How does a binder grip a surface where greasy and polar side chains sit side by side? This site on the MI domain of human nucleolar MIF4G domain-containing protein 1 presents phenylalanine, cysteine and methionine along a helix, among hydroxyl groups, amides and charged residues. A partner has to cover the nonpolar atoms while leaving the polar ones either hydrogen bonded or open to water.

The target sequence is: DIRRNIFCTIMTSEDFLDAFEKLLKLGLKDQQEREIIHVLMDCCLQEKTYNPFYAFLASKFCEYERRFQMTFQFSIWDKFRDLENLPATNFSNLVHLVAHLLKTKSLSLSILKVVEF

The starting binder is a 120-residue nanobody: EVQLVESGGGLVQPGGSLRLSCAASGFSISRKVMSWVRQAPGKGLEWIGRISTKGSTLYNPSLKSLVTISRDNSKNTLYLQMNSLRAEDTATYYCATILEKYEGNYKPYWGQGTTVTVSS

Modelled complex:
Amino acid sequence: DIRRNIFCTIMTSEDFLDAFEKLLKLGLKDQQEREIIHVLMDCCLQEKTYNPFYAFLASKFCEYERRFQMTFQFSIWDKFRDLENLPATNFSNLVHLVAHLLKTKSLSLSILKVVEF
Amino acid sequence: EVQLVESGGGLVQPGGSLRLSCAASGFSISRKVMSWVRQAPGKGLEWIGRISTKGSTLYNPSLKSLVTISRDNSKNTLYLQMNSLRAEDTATYYCATILEKYEGNYKPYWGQGTTVTVSS
């Protein structure tokens, strides 16, 4: 299961740089790379309190390749479109993640247009 | 062949303690980051903690006061001590690692898991 493999890699790393290197070296192809972003988002949002580890890892992927940045942007937009179904802690974690990615310029400010609905 | 075998699970009453073991073969646990994760019935995977190659531990903040990860390098065995167990700790517990399969190529490994049931 690709998602279990990605989860294991993230959780069995020394730090976010180690996780980044190992995730890139899993040999994932094409659409499978999007699963990295999905698992990372799920892990971040499901934490009891905000854990900045995931934000640093996300920023590293965004600066590495534009396709990861785009996948993050779409994944975040999907979460914002379904806010009413998002638990309060998940929402808080999502806001912190987005704030970090905007601060590091890993996301475009245009993402805020979806939030101002 | 790389193998991870978890053991020590079972039925335990709330408030109890349990020590899980993960016997590793095919590699040395002293040279790899080792992780414990769990999955409650019908839920997703939850990270418990990890022990680094230098022996330092890092835990899921929500579990930090309840768990301790240790290892015995001479027995190539990883341990998870759990205290003050609650019904929500009912899960299948896995140990995991990631190894370089060949130059620049990594593969994660985990065992079949050991089941802990916390019930009155």

Every structure here is predicted, and every binding outcome is computed from those structures rather than measured. Residues are numbered sequentially along each chain, with no antibody numbering scheme. Each variant is made from the baseline, the best design so far, and compared with it.

What does Gly104→Arg do in the binder's CDR3 loop, where the glycine only grazes target Lys25? Predicted affinity falls sharply. The variant has no reliable binding pose, so its contacts cannot be interpreted. The loop may need glycine's backbone freedom, or a long positive side chain may sit badly near the lysine. The glycine stays.

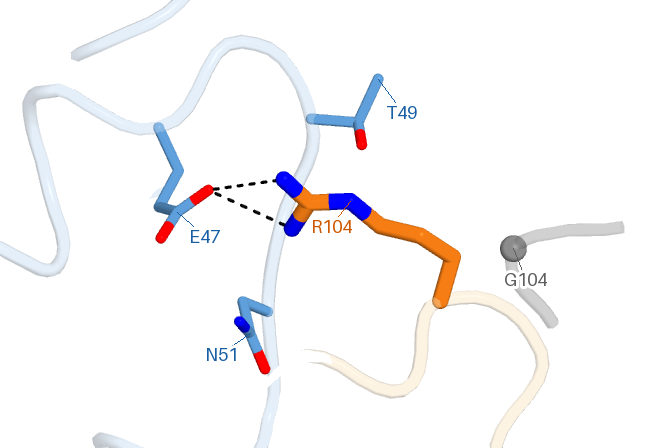
Gly104→Arg with target Glu47, Thr49 and Asn51, the earlier binder overlaid on the new pose, shows the old side chain in gray, the new one in orange and target residues in blue. Each close-up shows one of several predicted models, with close polar atoms joined by dashes; the text counts only contacts that most of the models share.

How does Tyr106→Gln fare? This CDR3 tyrosine lies against target Lys22 and Lys25, and its backbone hydrogen bonds to that of Lys25. Predicted affinity is about the same, and the baseline keeps tyrosine. Glutamine gives up Lys22 but preserves both the packing and the backbone bond with Lys25, which suggests that the ring is dispensable.

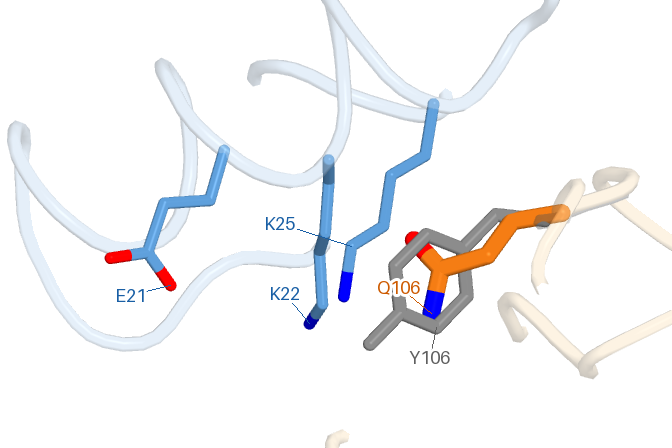
Tyr106→Gln is shown with target Glu21, Lys22 and Lys25.

What comes of Ala96→Ser, at the base of CDR3, where the alanine lightly contacts target Cys8 and Thr12? The substitution is computed to be strongly unfavorable and is dropped. No trustworthy pose emerges, but one possibility is that the added hydroxyl lands in a sheltered spot with no hydrogen bond partner.

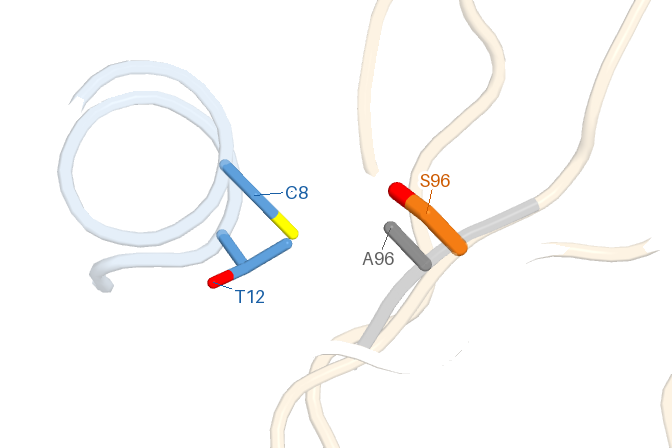
Ala96→Ser appears beside target Cys8 and Thr12.

What about Ile98→Asp, at a CDR3 residue that rests on target Thr9 and Thr12? Predicted affinity falls steeply, leaving the starting design as the baseline. The modelled complex is too uncertain to read. A likely cost is stripping water from a carboxylate where a hydrocarbon previously covered the threonines.

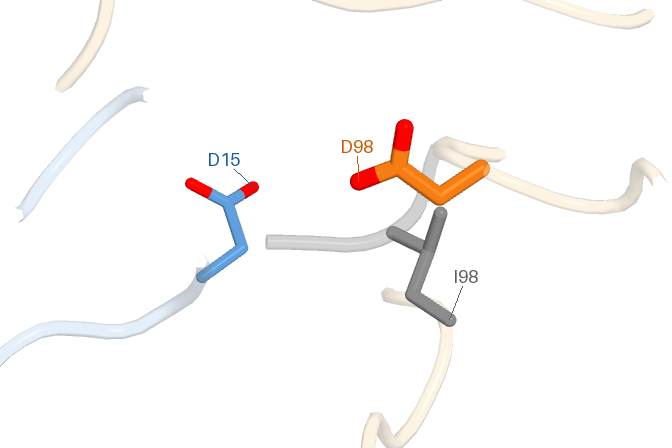
Ile98→Asp is drawn with target Asp15, with the earlier binder overlaid on the new pose.

Does Asn105→Ile matter, given that this CDR3 asparagine merely brushes target Lys25? Predicted affinity rises, and the variant becomes the baseline. Isoleucine makes only glancing contact with target Lys25 and Gly27, so the contacts do not explain the gain. Its branched side chain might restrict the loop to a useful shape.

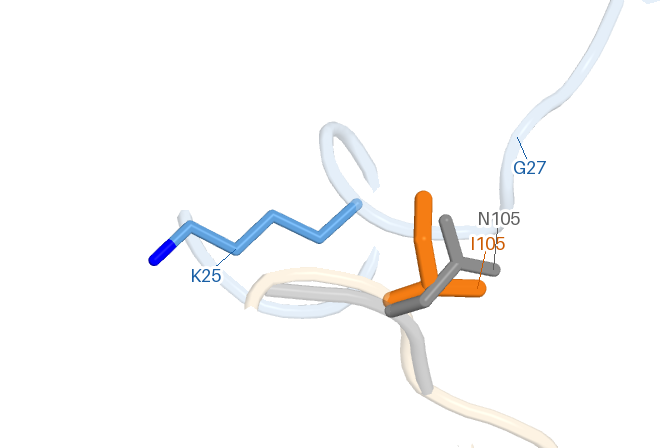
Asn105→Ile is shown near target Lys25 and Gly27.

What happens with Ile98→Val, which takes a carbon off the CDR3 side chain lying on target Thr9 and Thr12? This is computed to be favorable, and Val98 joins Ile105 in the baseline. Valine still meets both threonines and also contacts target Lys22. Taken with the aspartate result, this suggests a position that prefers nonpolar character, where a little less bulk may let the surfaces settle together.

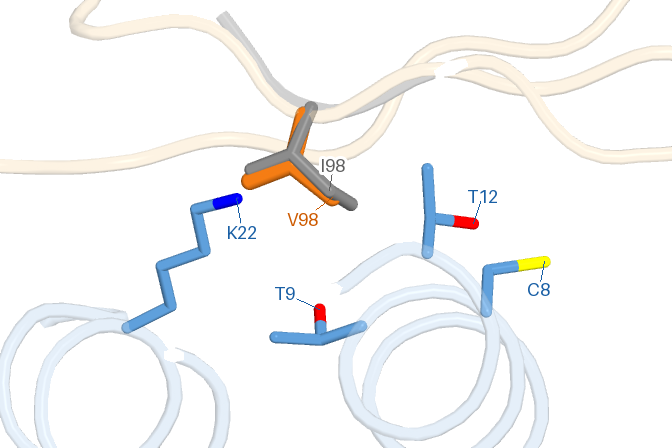
Ile98→Val is pictured with target Cys8, Thr9, Thr12 and Lys22.

How does CDR2 respond to Ser52→Tyr, at a serine that just reaches target Glu14? Predicted affinity falls slightly, so serine remains. The ring packs against Glu14, binder Ser35 and Arg50 gain hydrogen bonds to the backbone of target Met11, and binder Trp47 gains contact with target Phe7. However, Ser35 loses its hydrogen bond and packing with target Thr12, and binder Val33 leaves target Ser13. The larger residue seems to shift its neighbors, costing a little more than it adds.

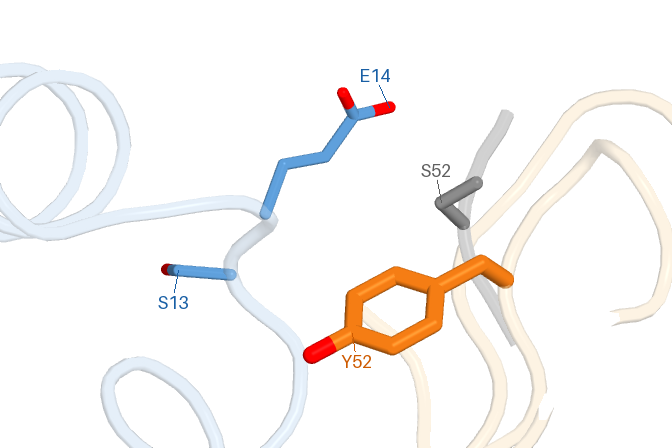
Ser52→Tyr appears with target Ser13 and Glu14.

What is the effect of Thr53→Ile next door? This CDR2 threonine sits against target Glu14 and hydrogen bonds to it through both backbone and side chain. The substitution is computed to be mildly unfavorable and is not kept. Of those interactions only the backbone bond survives, and elsewhere binder Tyr94 and Val98 lose contact with target Arg4 and Thr9, respectively. Losing the side chain's hold on the glutamate plausibly contributes, despite gains that include a salt bridge from binder Glu88 to target Lys48.

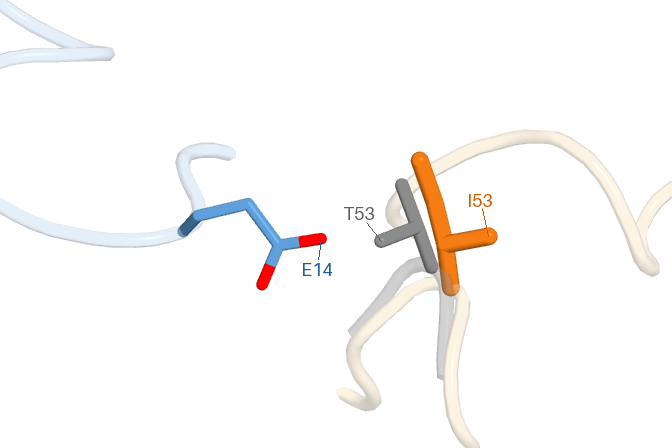
Thr53→Ile is drawn beside target Glu14.

And Thr53→Tyr, which replaces that same partner of target Glu14 with an aromatic residue? Predicted affinity is essentially unchanged, and threonine stays. Tyrosine forms neither hydrogen bond but, unlike isoleucine, packs against the glutamate. That contact may be enough to compensate.

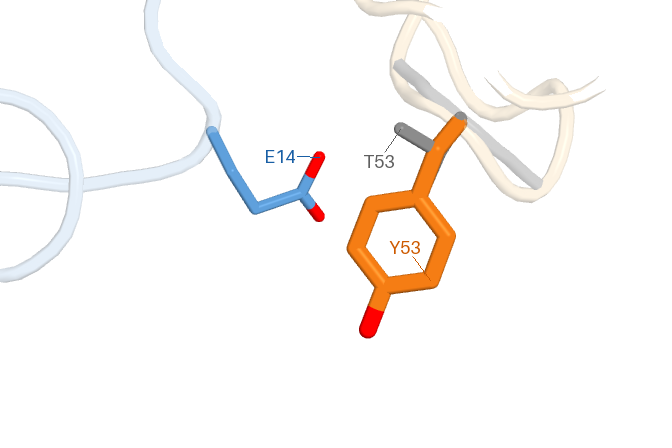
Thr53→Tyr is shown with target Glu14.

What follows from Pro108→Ser, late in CDR3, where the proline leans on target Asn5? Predicted affinity rises, and Ser108 is carried forward. Serine hydrogen bonds to Asn5 through its backbone and its hydroxyl, and packs against both Asn5 and target Cys8. Binder Val98 trades target Thr12 for Cys8, while binder Leu45 and Tyr94 release target Arg4. The gain probably comes from satisfying the asparagine's amide, since proline has neither a backbone NH nor a polar side chain to offer.

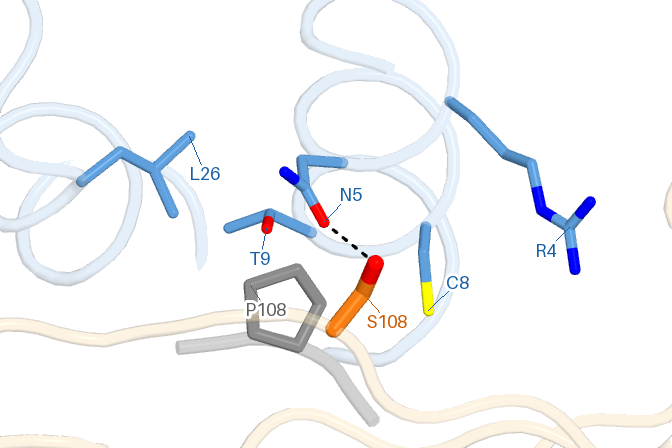
Pro108→Ser is pictured among target Arg4, Asn5, Cys8, Thr9 and Leu26.

How does Val33→His play out in CDR1, where valine lies across the target loop of Thr12, Ser13 and Glu14? Predicted affinity falls by a wide margin, and valine is retained. Histidine contacts Thr12 and Ser13 but not Glu14. The hydrogen bonds from binder Ser35 to Thr12 and from binder Trp47 to the backbone of target Met11 also disappear. The bigger, more polar ring may pry open a closely fitted patch.

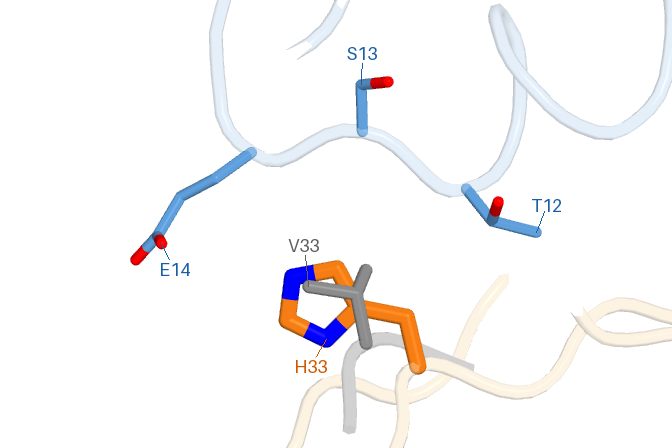
Val33→His appears with target Thr12, Ser13 and Glu14.

What does Lys107→Arg change, at a CDR3 lysine that skims target Asn5 and Leu26? Predicted affinity holds roughly level, and the baseline keeps lysine. Arginine adds a hydrogen bond to the backbone of Leu26, but such a bond may do little more than replace one with water.

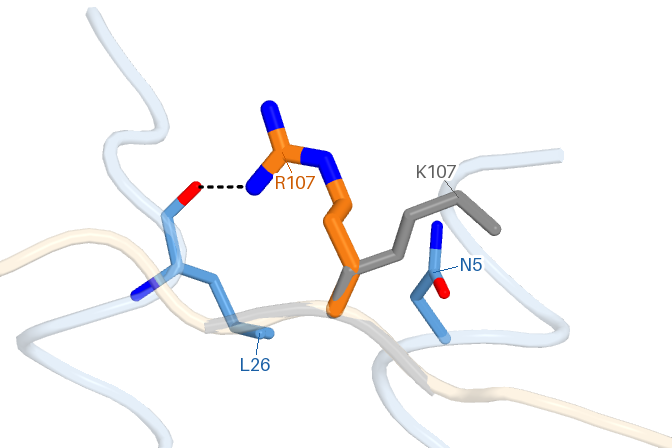
Lys107→Arg is shown near target Asn5 and Leu26.

What about Thr53→Arg, putting a positive charge where the CDR2 threonine hydrogen bonds to target Glu14? The substitution is computed to be about neutral and is not adopted. Arginine keeps the backbone bond, lies against Glu14 and forms salt bridges with it and target Asp18, but also approaches the positive target Lys22. Repulsion and the cost of ordering a long side chain may cancel the attraction.

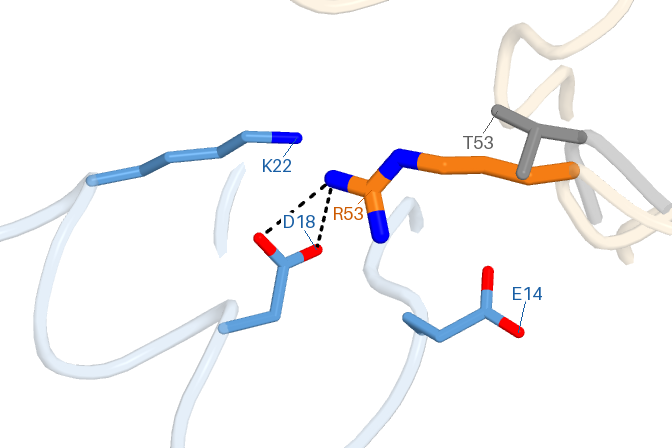
Thr53→Arg is drawn with target Glu14, Asp18 and Lys22.

How does Ala96→Leu fare, enlarging the CDR3 alanine that lightly meets target Cys8 and Thr12? Predicted affinity falls, so alanine stays. Leucine packs against Cys8, binder Glu46 gains a salt bridge to target Lys48, and binder Trp110 bonds to the backbone of target Arg4. But binder Arg38 also nears Lys48, and binder Ser108 loses its backbone bond to target Asn5. With serine also disfavored, this position appears to need a side chain that is both small and nonpolar.

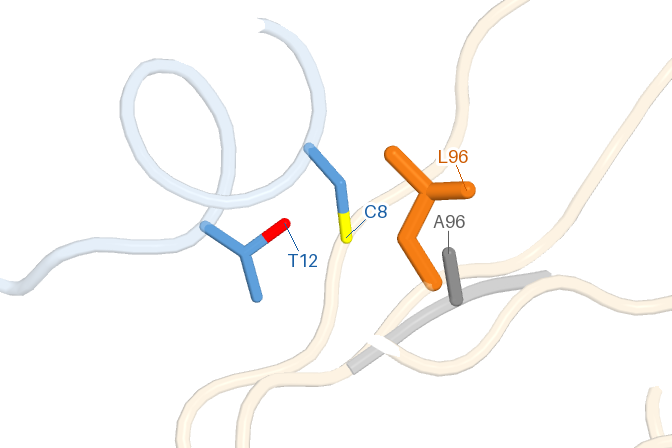
Ala96→Leu is pictured beside target Cys8 and Thr12.

The best design overall carries Ile98→Val + Asn105→Ile + Pro108→Ser, all in CDR3. Its predicted affinity is far above that of the starting nanobody, and its interface is modelled with confidence.

Its sequence is: EVQLVESGGGLVQPGGSLRLSCAASGFSISRKVMSWVRQAPGKGLEWIGRISTKGSTLYNPSLKSLVTISRDNSKNTLYLQMNSLRAEDTATYYCATVLEKYEGIYKSYWGQGTTVTVSS

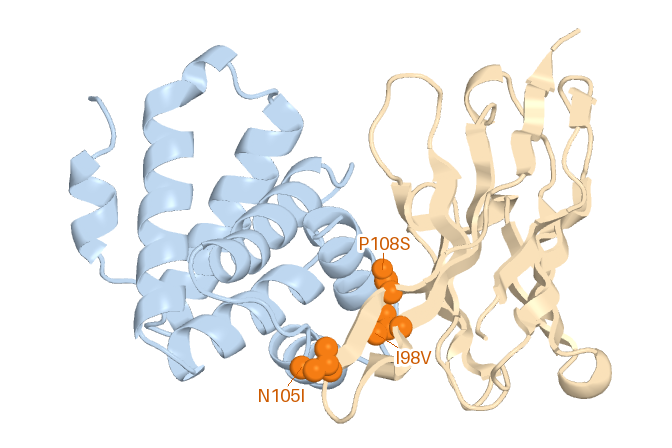
The whole final complex has the target in pale blue and the binder in pale orange, with the side chains of Val98, Ile105 and Ser108 as orange spheres.

The predictions favor a binder that covers the target helix with nonpolar side chains and meets nearby polar groups with hydrogen bonds. Framework Val37, Leu45 and Trp47 surround target Phe7, Trp110 covers target Arg4 and Cys8, and binder Ser35 and Arg50 bond to the target loop from Thr12 to Glu14, though none of these positions is varied here. Between them, the predictions prefer compact nonpolar residues: binder Val33, Ala96 and Val98. They also favor a small hydrogen bonding residue at binder position 108, facing target Asn5, and isoleucine at 105, for less clear reasons.

Other binder positions allow more choice. Position 53 accepts threonine, tyrosine or arginine, whose side chains all engage target Glu14, and position 106 holds the backbone of target Lys25 with either tyrosine or glutamine. The predictions argue against extra bulk or polarity at 33 and 96, a negative charge at 98, arginine in place of Gly104 and, more mildly, tyrosine at 52. Added salt bridges bring no computed gain in these variants, so preserving the close fit around target Cys8 and Thr12 appears to matter more.